Side-chain requirements for a nanobody against a tetratricopeptide repeat protein

A helical surface that mixes nonpolar side chains with charges of both signs poses a chemical problem for a binder. Covering the nonpolar groups is favorable, but nearby polar groups may lose their water in the process and need new partners. The site considered here, on a tetratricopeptide repeat-containing protein from Tessaracoccus bendigoensis, is of this kind. The binder is a nanobody of 125 residues.

The target sequence, which may be one domain of the protein, is: MPVYERIGDTRSRAVTMGKIADILARQGQVVEALSLWLEALPVFESIQEPFSIGFAAIRIAQLQHFADEDSAARISLDKAESAFSSVDNADGVAACQKLRRAWFEER

The starting nanobody is: QVQLQESGGGLVQAGGSLRLSCAASGRTSSIQAMGWFRQAPGKEREFVAAIKLSGGRTKYVDSVKGRFTISRDNSKNTVYLEMNSLKPEDTAVYYCGALDDPYLVRSYAEDYSYWGQGTQVTVSS

This is the structural model for those sequences.
């Protein structure tokens, strides 16, 4: 009998990757943290969870901007804002807009 | 815990130069970026310049671009602010800050976890 990974197990693994990524990022391991978030995001997309997509995408954008990858950061920030908008998460949209102003629309 | 100590402030004539230093000690391995902010009497603390400790990418407020240079010496856990062509408007207490979270914004004072006590820069006309 084949062994199947349950969707709850796959989701839980992606959540854990995000938590580990945040720890690694705050320890200065930005490349490793970004790699984990980039693995987690497709899982959240595959199960169509807009809040989790938005959160993961905003984390990815933050790490990409920190790594001076602003073209990628802009794309990821747009994805985050779109995901938060799709569920009327005003706080998530506001967070994305604040970062966009800080990074790309400097005074 | 991180401790920051600024030095190099003083009185200088307009057009002159100063070099500020900020030495970091303590748990410095957690520091992701360091920055300079300034506060004139009656004003809010203003972003001046920041540098990422990995890669050395810099950021400046527009009013100091071309006149100020931020740099670092990671072997001494020290950042510098070379201030040239100083103007009376540059008069302020200059604060060094350290940011230990790469998710946060280097130009936002509220995102910095550690601060020095400040060094006075006075530019006479």
């Amino acid at each position: 009998m084949p062994v199947y990974e349950r969707i709850g197990d796959t989701r839980s693994r992606a959540v854990t990757m995000g938590k580990i990524a945040d720890i690694l990022a705050r320890q200065g391991q930005v490349v490793e943290a970004l790699s984990l978030w980039l693995e987690a995001l497709p899982v959240f997309e595959s199960i169509q969870e807009p809040f989790s997509i938005g959160f993961a995408a905003i984390r990815i954008a933050q790490l990409q901007h920190f790594a001076d990858e602003d073209s990628a950061a802009r794309i990821s920030l747009d994805k985050a804002e779109s995901a938060f908008s799709s569920v009327d998460n005003a706080d998530g949209v506001a967070a994305c807009q604040k970062l966009r102003r800080a990074w790309f629309e400097e005074r | 815990q991180v401790q920051l100590q600024e030095s190099g402030g003083g009185l200088v004539q307009a057009g002159g130069s100063l070099r500020l230093s900020c030495a970091a000690s303590g748990r410095t391995s957690s520091i992701q970026a360091m920055g300079w902010f300034r506060q004139a009497p009656g004003k809010e603390r203003e972003f001046v310049a920041a540098i990422k400790l990995s890669g050395g990418r810099t950021k400046y407020v527009d009013s100091v671009k071309g006149r100020f240079t931020i740099s670092r010496d990671n072997s001494k856990n020290t950042v510098y602010l070379e201030m040239n062509s100083l103007k009376p408007e540059d008069t302020a207490v200059y604060y060094c800050g350290a940011l230990d979270d790469p998710y946060l914004v280097r130009s936002y004072a509220e995102d910095y976890s550690y601060w020095g006590q400040g060094t006075q820069v006075t530019v006479s006309s």

Numbering runs sequentially along each chain and follows no antibody scheme. Nothing here is measured in a laboratory: the structures and the effect of every change are computed predictions. Each variant is made from, and compared with, the best design so far, called the reference.

In the starting model, the binder's CDR3 loop lies against the target's helices, with P102 and Y103 near the target's A25, and V105 and Y108 on the target's A102. The binder's Q32 in CDR1 and K52 in CDR2 flank the target's F66. Salt bridges join the binder's K52 and R57 to the target's D68, its K59 to the target's E106, and its D101 to the target's R26.

For L104G, in CDR3, the model expects binding to fall sharply. The binder's L104 makes no steady contact with the target, yet the glycine variant cannot be placed with confidence. Contacts do not explain this. The leucine may support the shape of the loop, which a flexible glycine would hold less well.

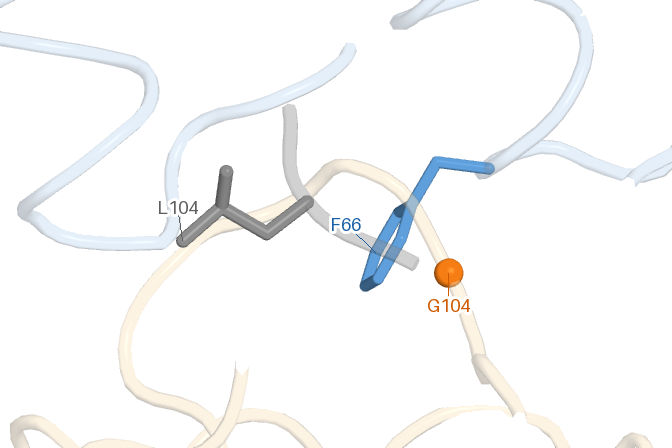
L104G laid onto the earlier design's pose near the target's F66, with the old side chain gray, the new one orange and target residues blue. In every panel, a dashed line is a polar contact in that particular model; a bond that most other predictions lack is treated as absent in the text.

Q32G may render the binder far less potent at binding the target. The glutamine hydrogen-bonds to the backbone of the target's A25 and rests against its F66. Glycine has no side chain to do either, which could be why no reliable pose emerges.

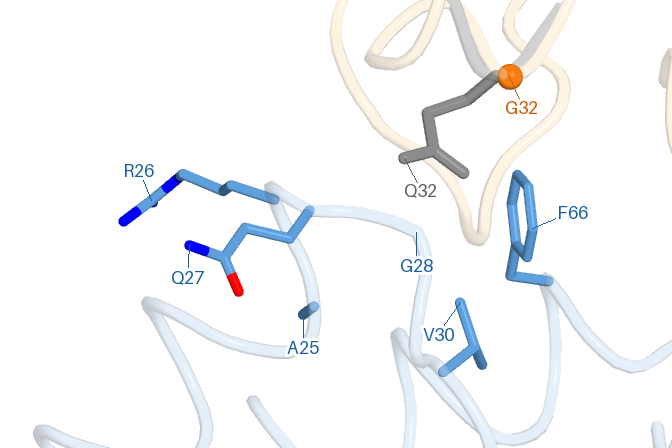
Q32G laid onto the earlier design's pose, with the target's A25, R26, V30 and F66.

The predicted effect of K52E is to weaken binding greatly. The lysine lies against the target's F66, hydrogen-bonds to its backbone and forms a salt bridge with the target's D68. The variant's position on the target is uncertain, but a glutamate could not donate that hydrogen bond and would probably repel D68.

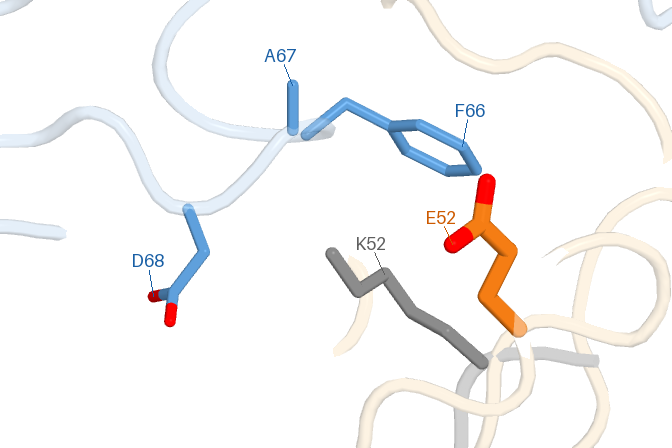
K52E beside the target's F66, A67 and D68.

The variant combining Q32Y and V105L has a lower predicted affinity than the reference. Both substitutions enlarge a contacting side chain, the first beside the target's A25 and F66, the second at its A102. Crowding is conceivable, but the model settles on no dependable arrangement, and the loss cannot be assigned to either change.

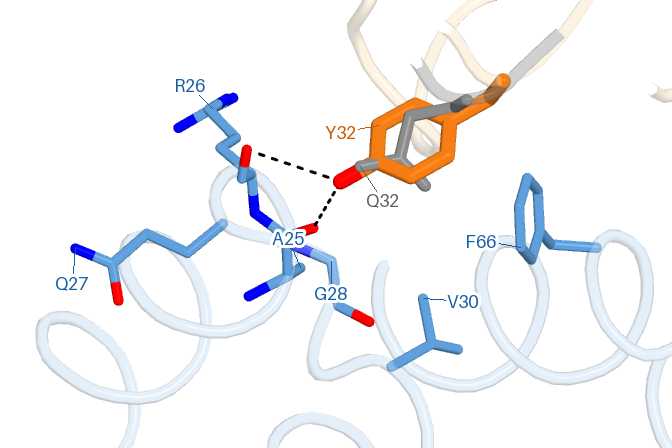
Q32Y among the target's A25, R26, V30 and F66.

With P102V, the model expects binding to rise. The proline sits on a nonpolar patch formed by the target's A25, V30 and F66. Valine keeps A25 and F66 but not, in this model, V30, and the binder's Q32 loses its hydrogen bond to A25. The contacts therefore do not account for the gain. Valine may suit the same patch while freeing the backbone from the proline ring. This variant becomes the reference.

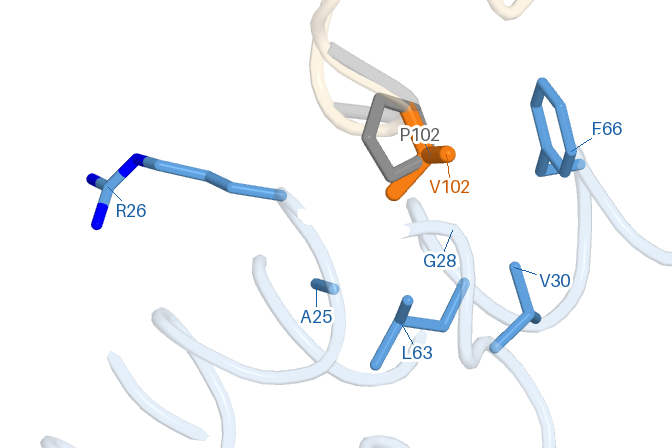
P102V with the target's A25, V30, L63 and F66.

Y108V may leave the binder less potent than this reference. Here the tyrosine lies across the target's K98 and A102 and hydrogen-bonds to the K98 backbone. The shorter valine makes no lasting contact, and a salt bridge between the binder's E110 and K98 also disappears. The loop seems to lose its reach to this helix, and the tyrosine is kept.

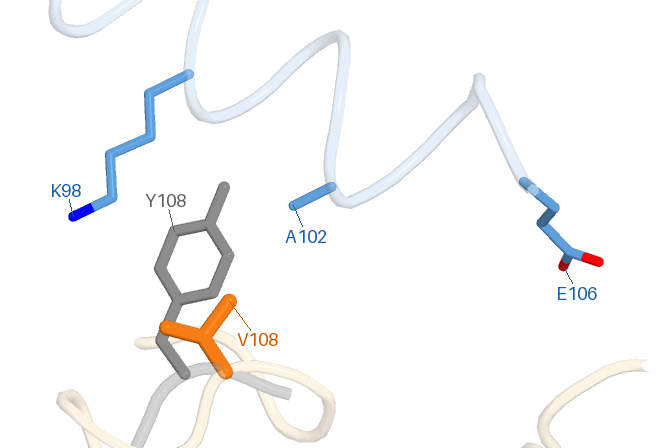
Y108V near the target's K98, A102 and E106.

V105T is predicted to weaken binding severely. The valine rests on the target's A102, whereas the threonine variant yields no trustworthy pose. The two side chains are similar in shape, but threonine replaces a methyl with a hydroxyl, which may be costly to accommodate in these particular surroundings.

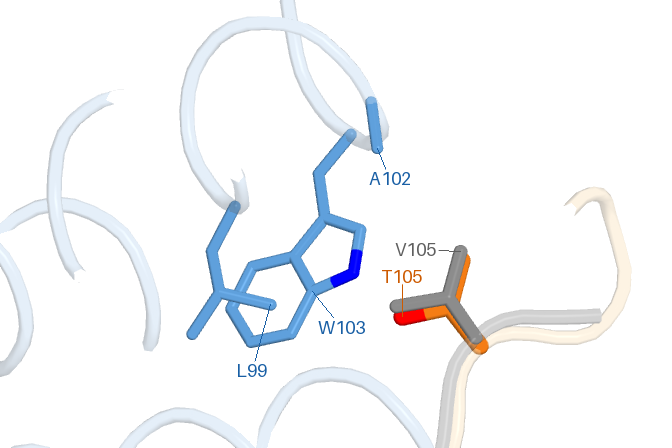
V105T beside the target's L99, A102 and W103.

Variant Y103R has a lower computed affinity than the reference. The binder's tyrosine is enclosed by the target's D22, A25, R59, Q62 and L63, hydrogen-bonding to D22 and W37 while its backbone bonds to Q62. Arginine keeps the backbone bond and some of the packing, and forms a salt bridge with D22. However, it gives up W37 and L63 and brings a positive charge close to the target's R26 and R59. The salt bridge apparently does not repay these costs.

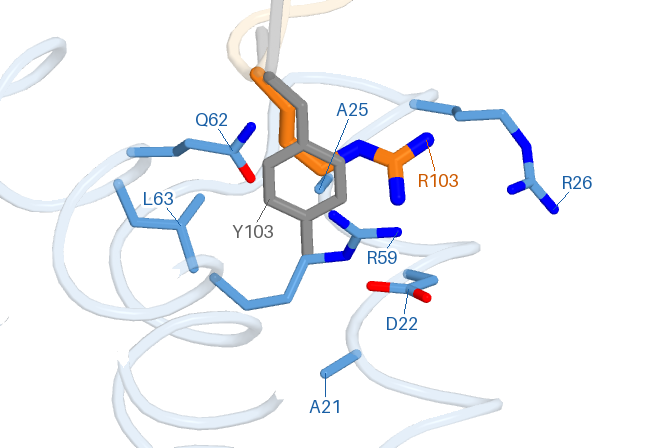
Y103R among the target's D22, A25, R26, R59, Q62 and L63.

For Y103D, the model expects a steep fall in binding. The tyrosine's packing and hydrogen bonds give way to a complex that cannot be modelled confidently. Aspartate is probably too short to fill the pocket and would bring its charge toward the target's D22. Since both charges fare worse, the pocket appears to prefer a neutral ring with a polar tip.

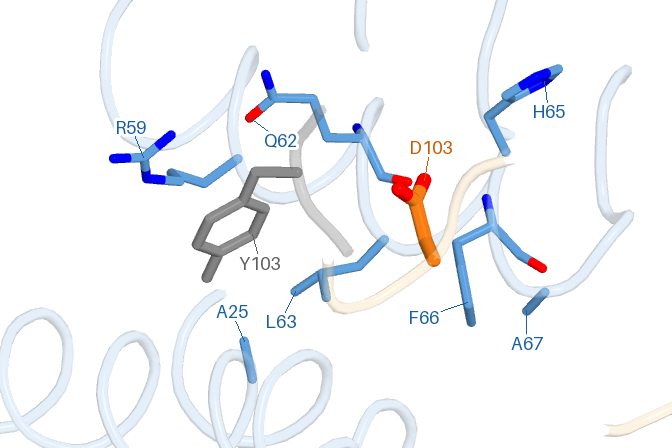
Y103D laid onto the earlier design's pose, with the target's A25, R59, Q62, L63 and F66.

R106I may make the binder more potent at binding the target. The arginine only grazes the target's H65, and the isoleucine lightly touches its F66. Elsewhere, the binder's K52 gains a hydrogen bond to the H65 backbone, its Y108 trades the bond to K98 for one to the target's E106, and its E110 loses the salt bridge to K98. A nonpolar side chain plausibly suits the edge of F66, although the wider rearrangement could also contribute. R106I joins P102V in the reference.

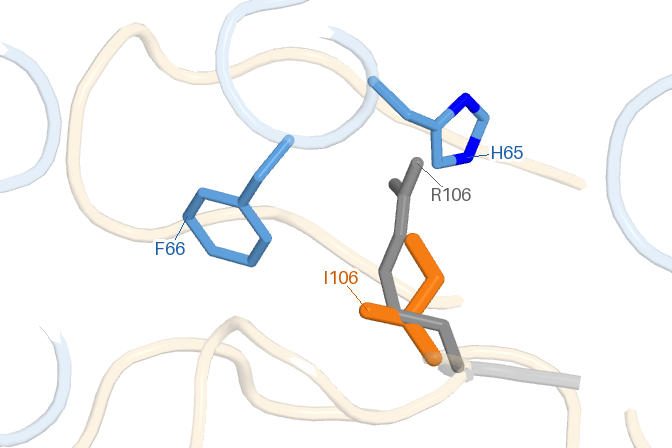
R106I near the target's H65 and F66.

What I106T does to predicted binding is weaken it drastically. Threonine loses the light touch on the target's F66. The binder's D101 and V102 also come away from the target's R26 and V30, respectively, the latter a contact present again in the reference, and Y108 loses its bond to the target's E106. A new salt bridge from the binder's R57 to the target's D70 does not compensate. Taken with the arginine result, this suggests that a hydrophobic residue at 106 helps seat the whole loop.

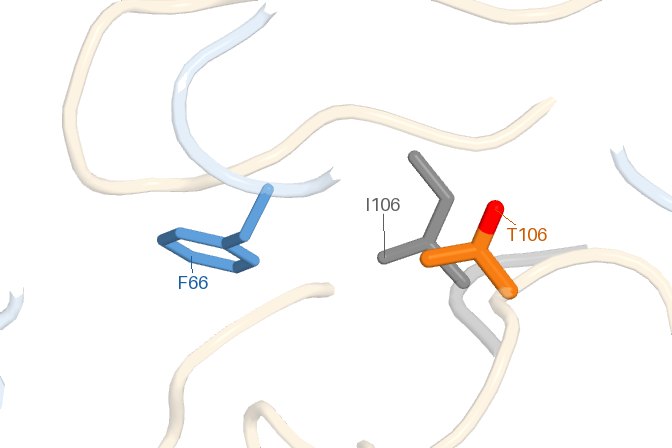
I106T beside the target's F66.

Variant S54R, in CDR2, has a higher predicted affinity than the reference. Serine brushes the target's F66, while arginine reaches just as lightly to its G28. Such marginal contacts explain little, though the longer side chain may benefit from access to this target loop. S54R is carried forward.

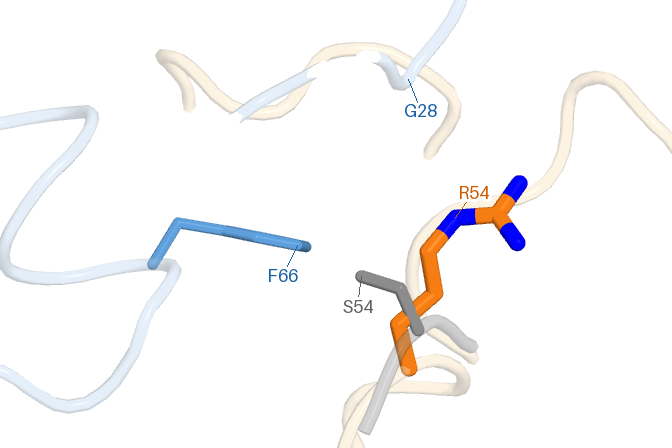
S54R with the target's G28 and F66.

For V105T, made on this updated reference, the model expects binding to fall. Threonine exchanges the valine's packing on the target's A102 for a hydrogen bond to its W103. Meanwhile the binder's K52 and K59 lose hydrogen bonds to the backbones of the target's H65 and A102, respectively. The hydroxyl has a partner here, but that seems insufficient with the rest of the loop unchanged.

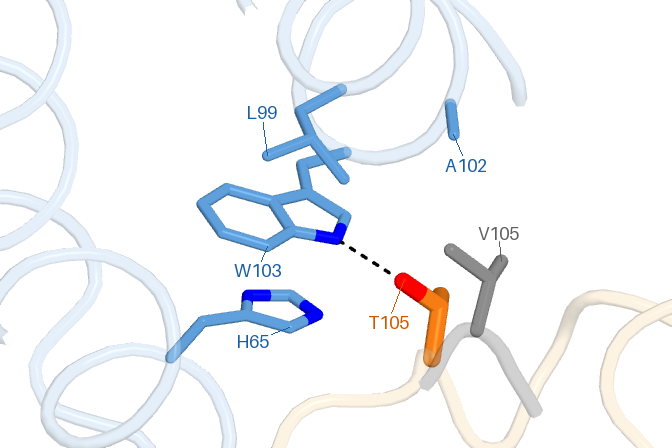
V105T among the target's H65, L99, A102 and W103.

L104G, applied to the same reference, may render the binder less potent. Neither leucine nor glycine engages the target consistently. The penalty is milder than in the starting design, and again points to an indirect role, perhaps in loop conformation.

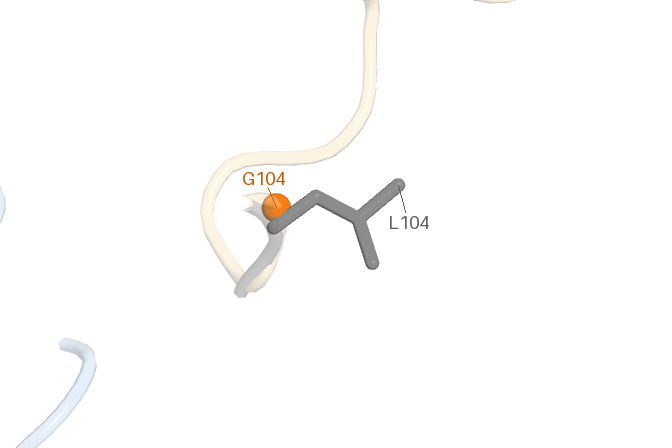
L104G, with no target residue close enough to be drawn.

The computed effect of Y108V on this reference is to weaken binding. Tyrosine covers the target's K98 and A102 and hydrogen-bonds to its E106, while valine scarcely reaches A102. The binder's V105 gains packing on the target's W103, but its K59 loses the bond to the A102 backbone. The new packing apparently cannot replace what the tyrosine provides.

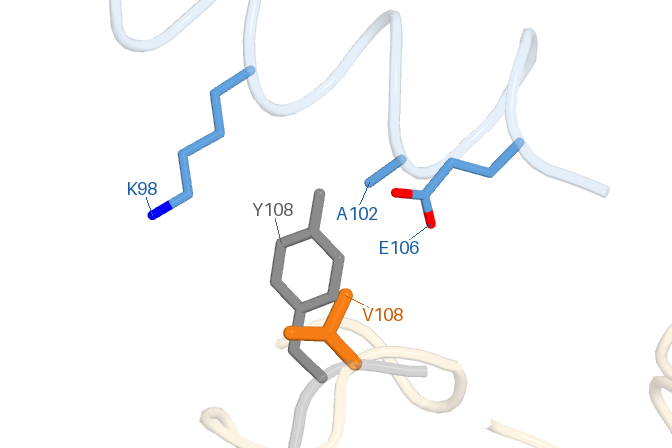
Y108V with the target's K98, A102 and E106.

The variant combining V105T and Y108V has a higher predicted affinity than the reference, although each substitution alone lowers it. The binder's T105 leaves the target's A102 and now both hydrogen-bonds to and packs against the target's W103. V108 gives up the tyrosine's contacts apart from a slight touch on A102, and the binder's I106 settles onto the target's F66. The backbone bonds from the binder's K52 to H65 and K59 to A102 are lost. One reading is that removing the bulky tyrosine lets the loop approach W103, a shift that pays only when residue 105 can also hydrogen-bond there. The pair enters the reference together.

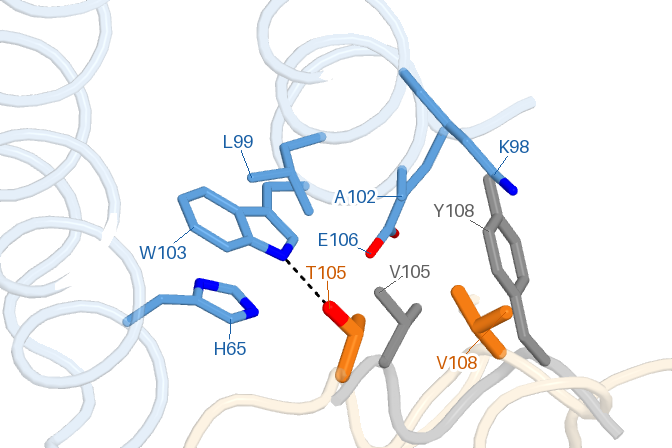
V105T and Y108V with the target's H65, K98, A102, W103 and E106.

For R57N, in CDR2, the model expects binding to hold about level. The arginine packs against the target's D68, forms a salt bridge with it and hydrogen-bonds to the backbone of the target's A67. Asparagine retains only a faint contact with D68, so these interactions appear dispensable, perhaps because the binder's K52 also pairs with D68. The reference keeps its arginine.

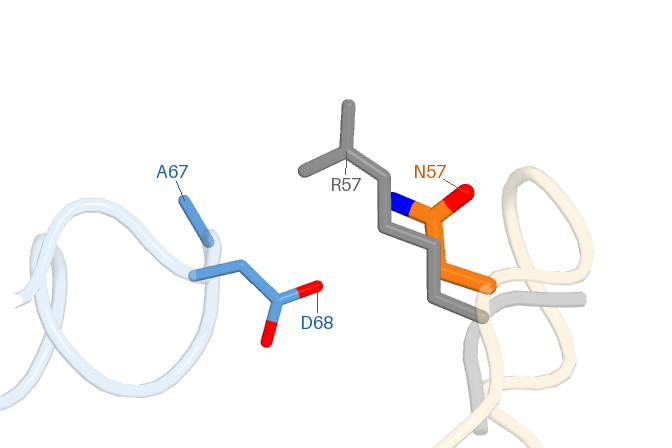
R57N beside the target's A67 and D68.

R57Y may render the binder far less potent than the reference. Tyrosine still lies against the target's D68, but without the salt bridge or the bond to A67. Asparagine lacks these too, so their loss alone cannot be the cause. More likely, a rigid ring crowds the carboxylate or screens it from water without offering a countercharge. The substitution is not kept.

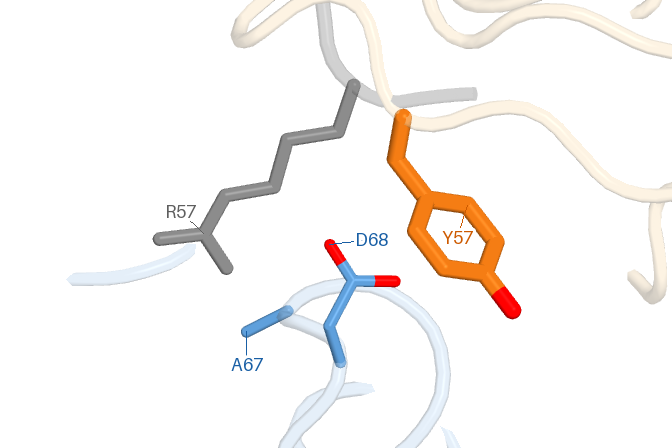
R57Y beside the target's A67 and D68.

The best design overall carries S54R, P102V, V105T, R106I and Y108V. It is predicted to bind far better than the starting nanobody, with a confidently modelled interface.

Its sequence is: QVQLQESGGGLVQAGGSLRLSCAASGRTSSIQAMGWFRQAPGKEREFVAAIKLRGGRTKYVDSVKGRFTISRDNSKNTVYLEMNSLKPEDTAVYYCGALDDVYLTISVAEDYSYWGQGTQVTVSS

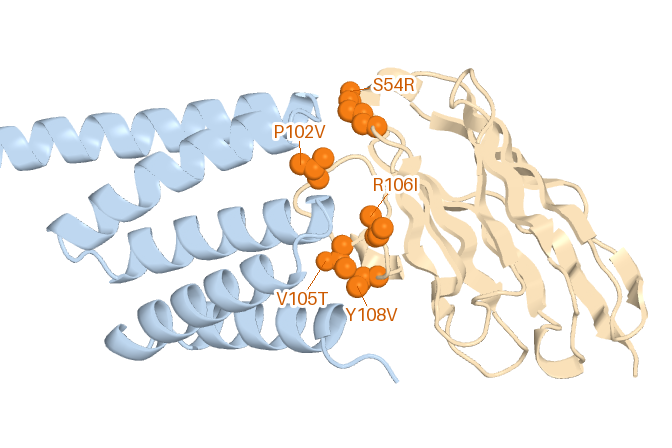
The final complex, with the target pale blue, the binder pale orange and the side chains that differ from the start as orange spheres.

The predictions favor an interface built around the target's F66 and the neighboring pocket at D22 and W37. Tyrosine at binder position 103 fills that pocket and bonds to its polar groups, and neither charged replacement suits it. Branched hydrophobic side chains are preferred at binder positions 102 and 106, with valine on the target's A25, V30 and F66 and isoleucine also on F66. Arginine and especially threonine do less well at 106.

In CDR2, the predictions favor lysine at 52, paired with the target's D68, and argue strongly against glutamate there. Arginine is preferred to serine at 54, where in the final model it lies on the target's G28 and hydrogen-bonds to the Q27 backbone. Position 57 accepts arginine or asparagine, but tyrosine is best avoided. The binder's framework D62 remains close to the like-charged target E106, with an effect that is untested.

Threonine at binder position 105, set against the target's W103, is favored only together with valine at 108, so the two are best treated as a unit. The predictions also discourage glycine at binder position 32, tested only in the starting design, and at 104, where leucine appears to matter even without a steady contact with the target.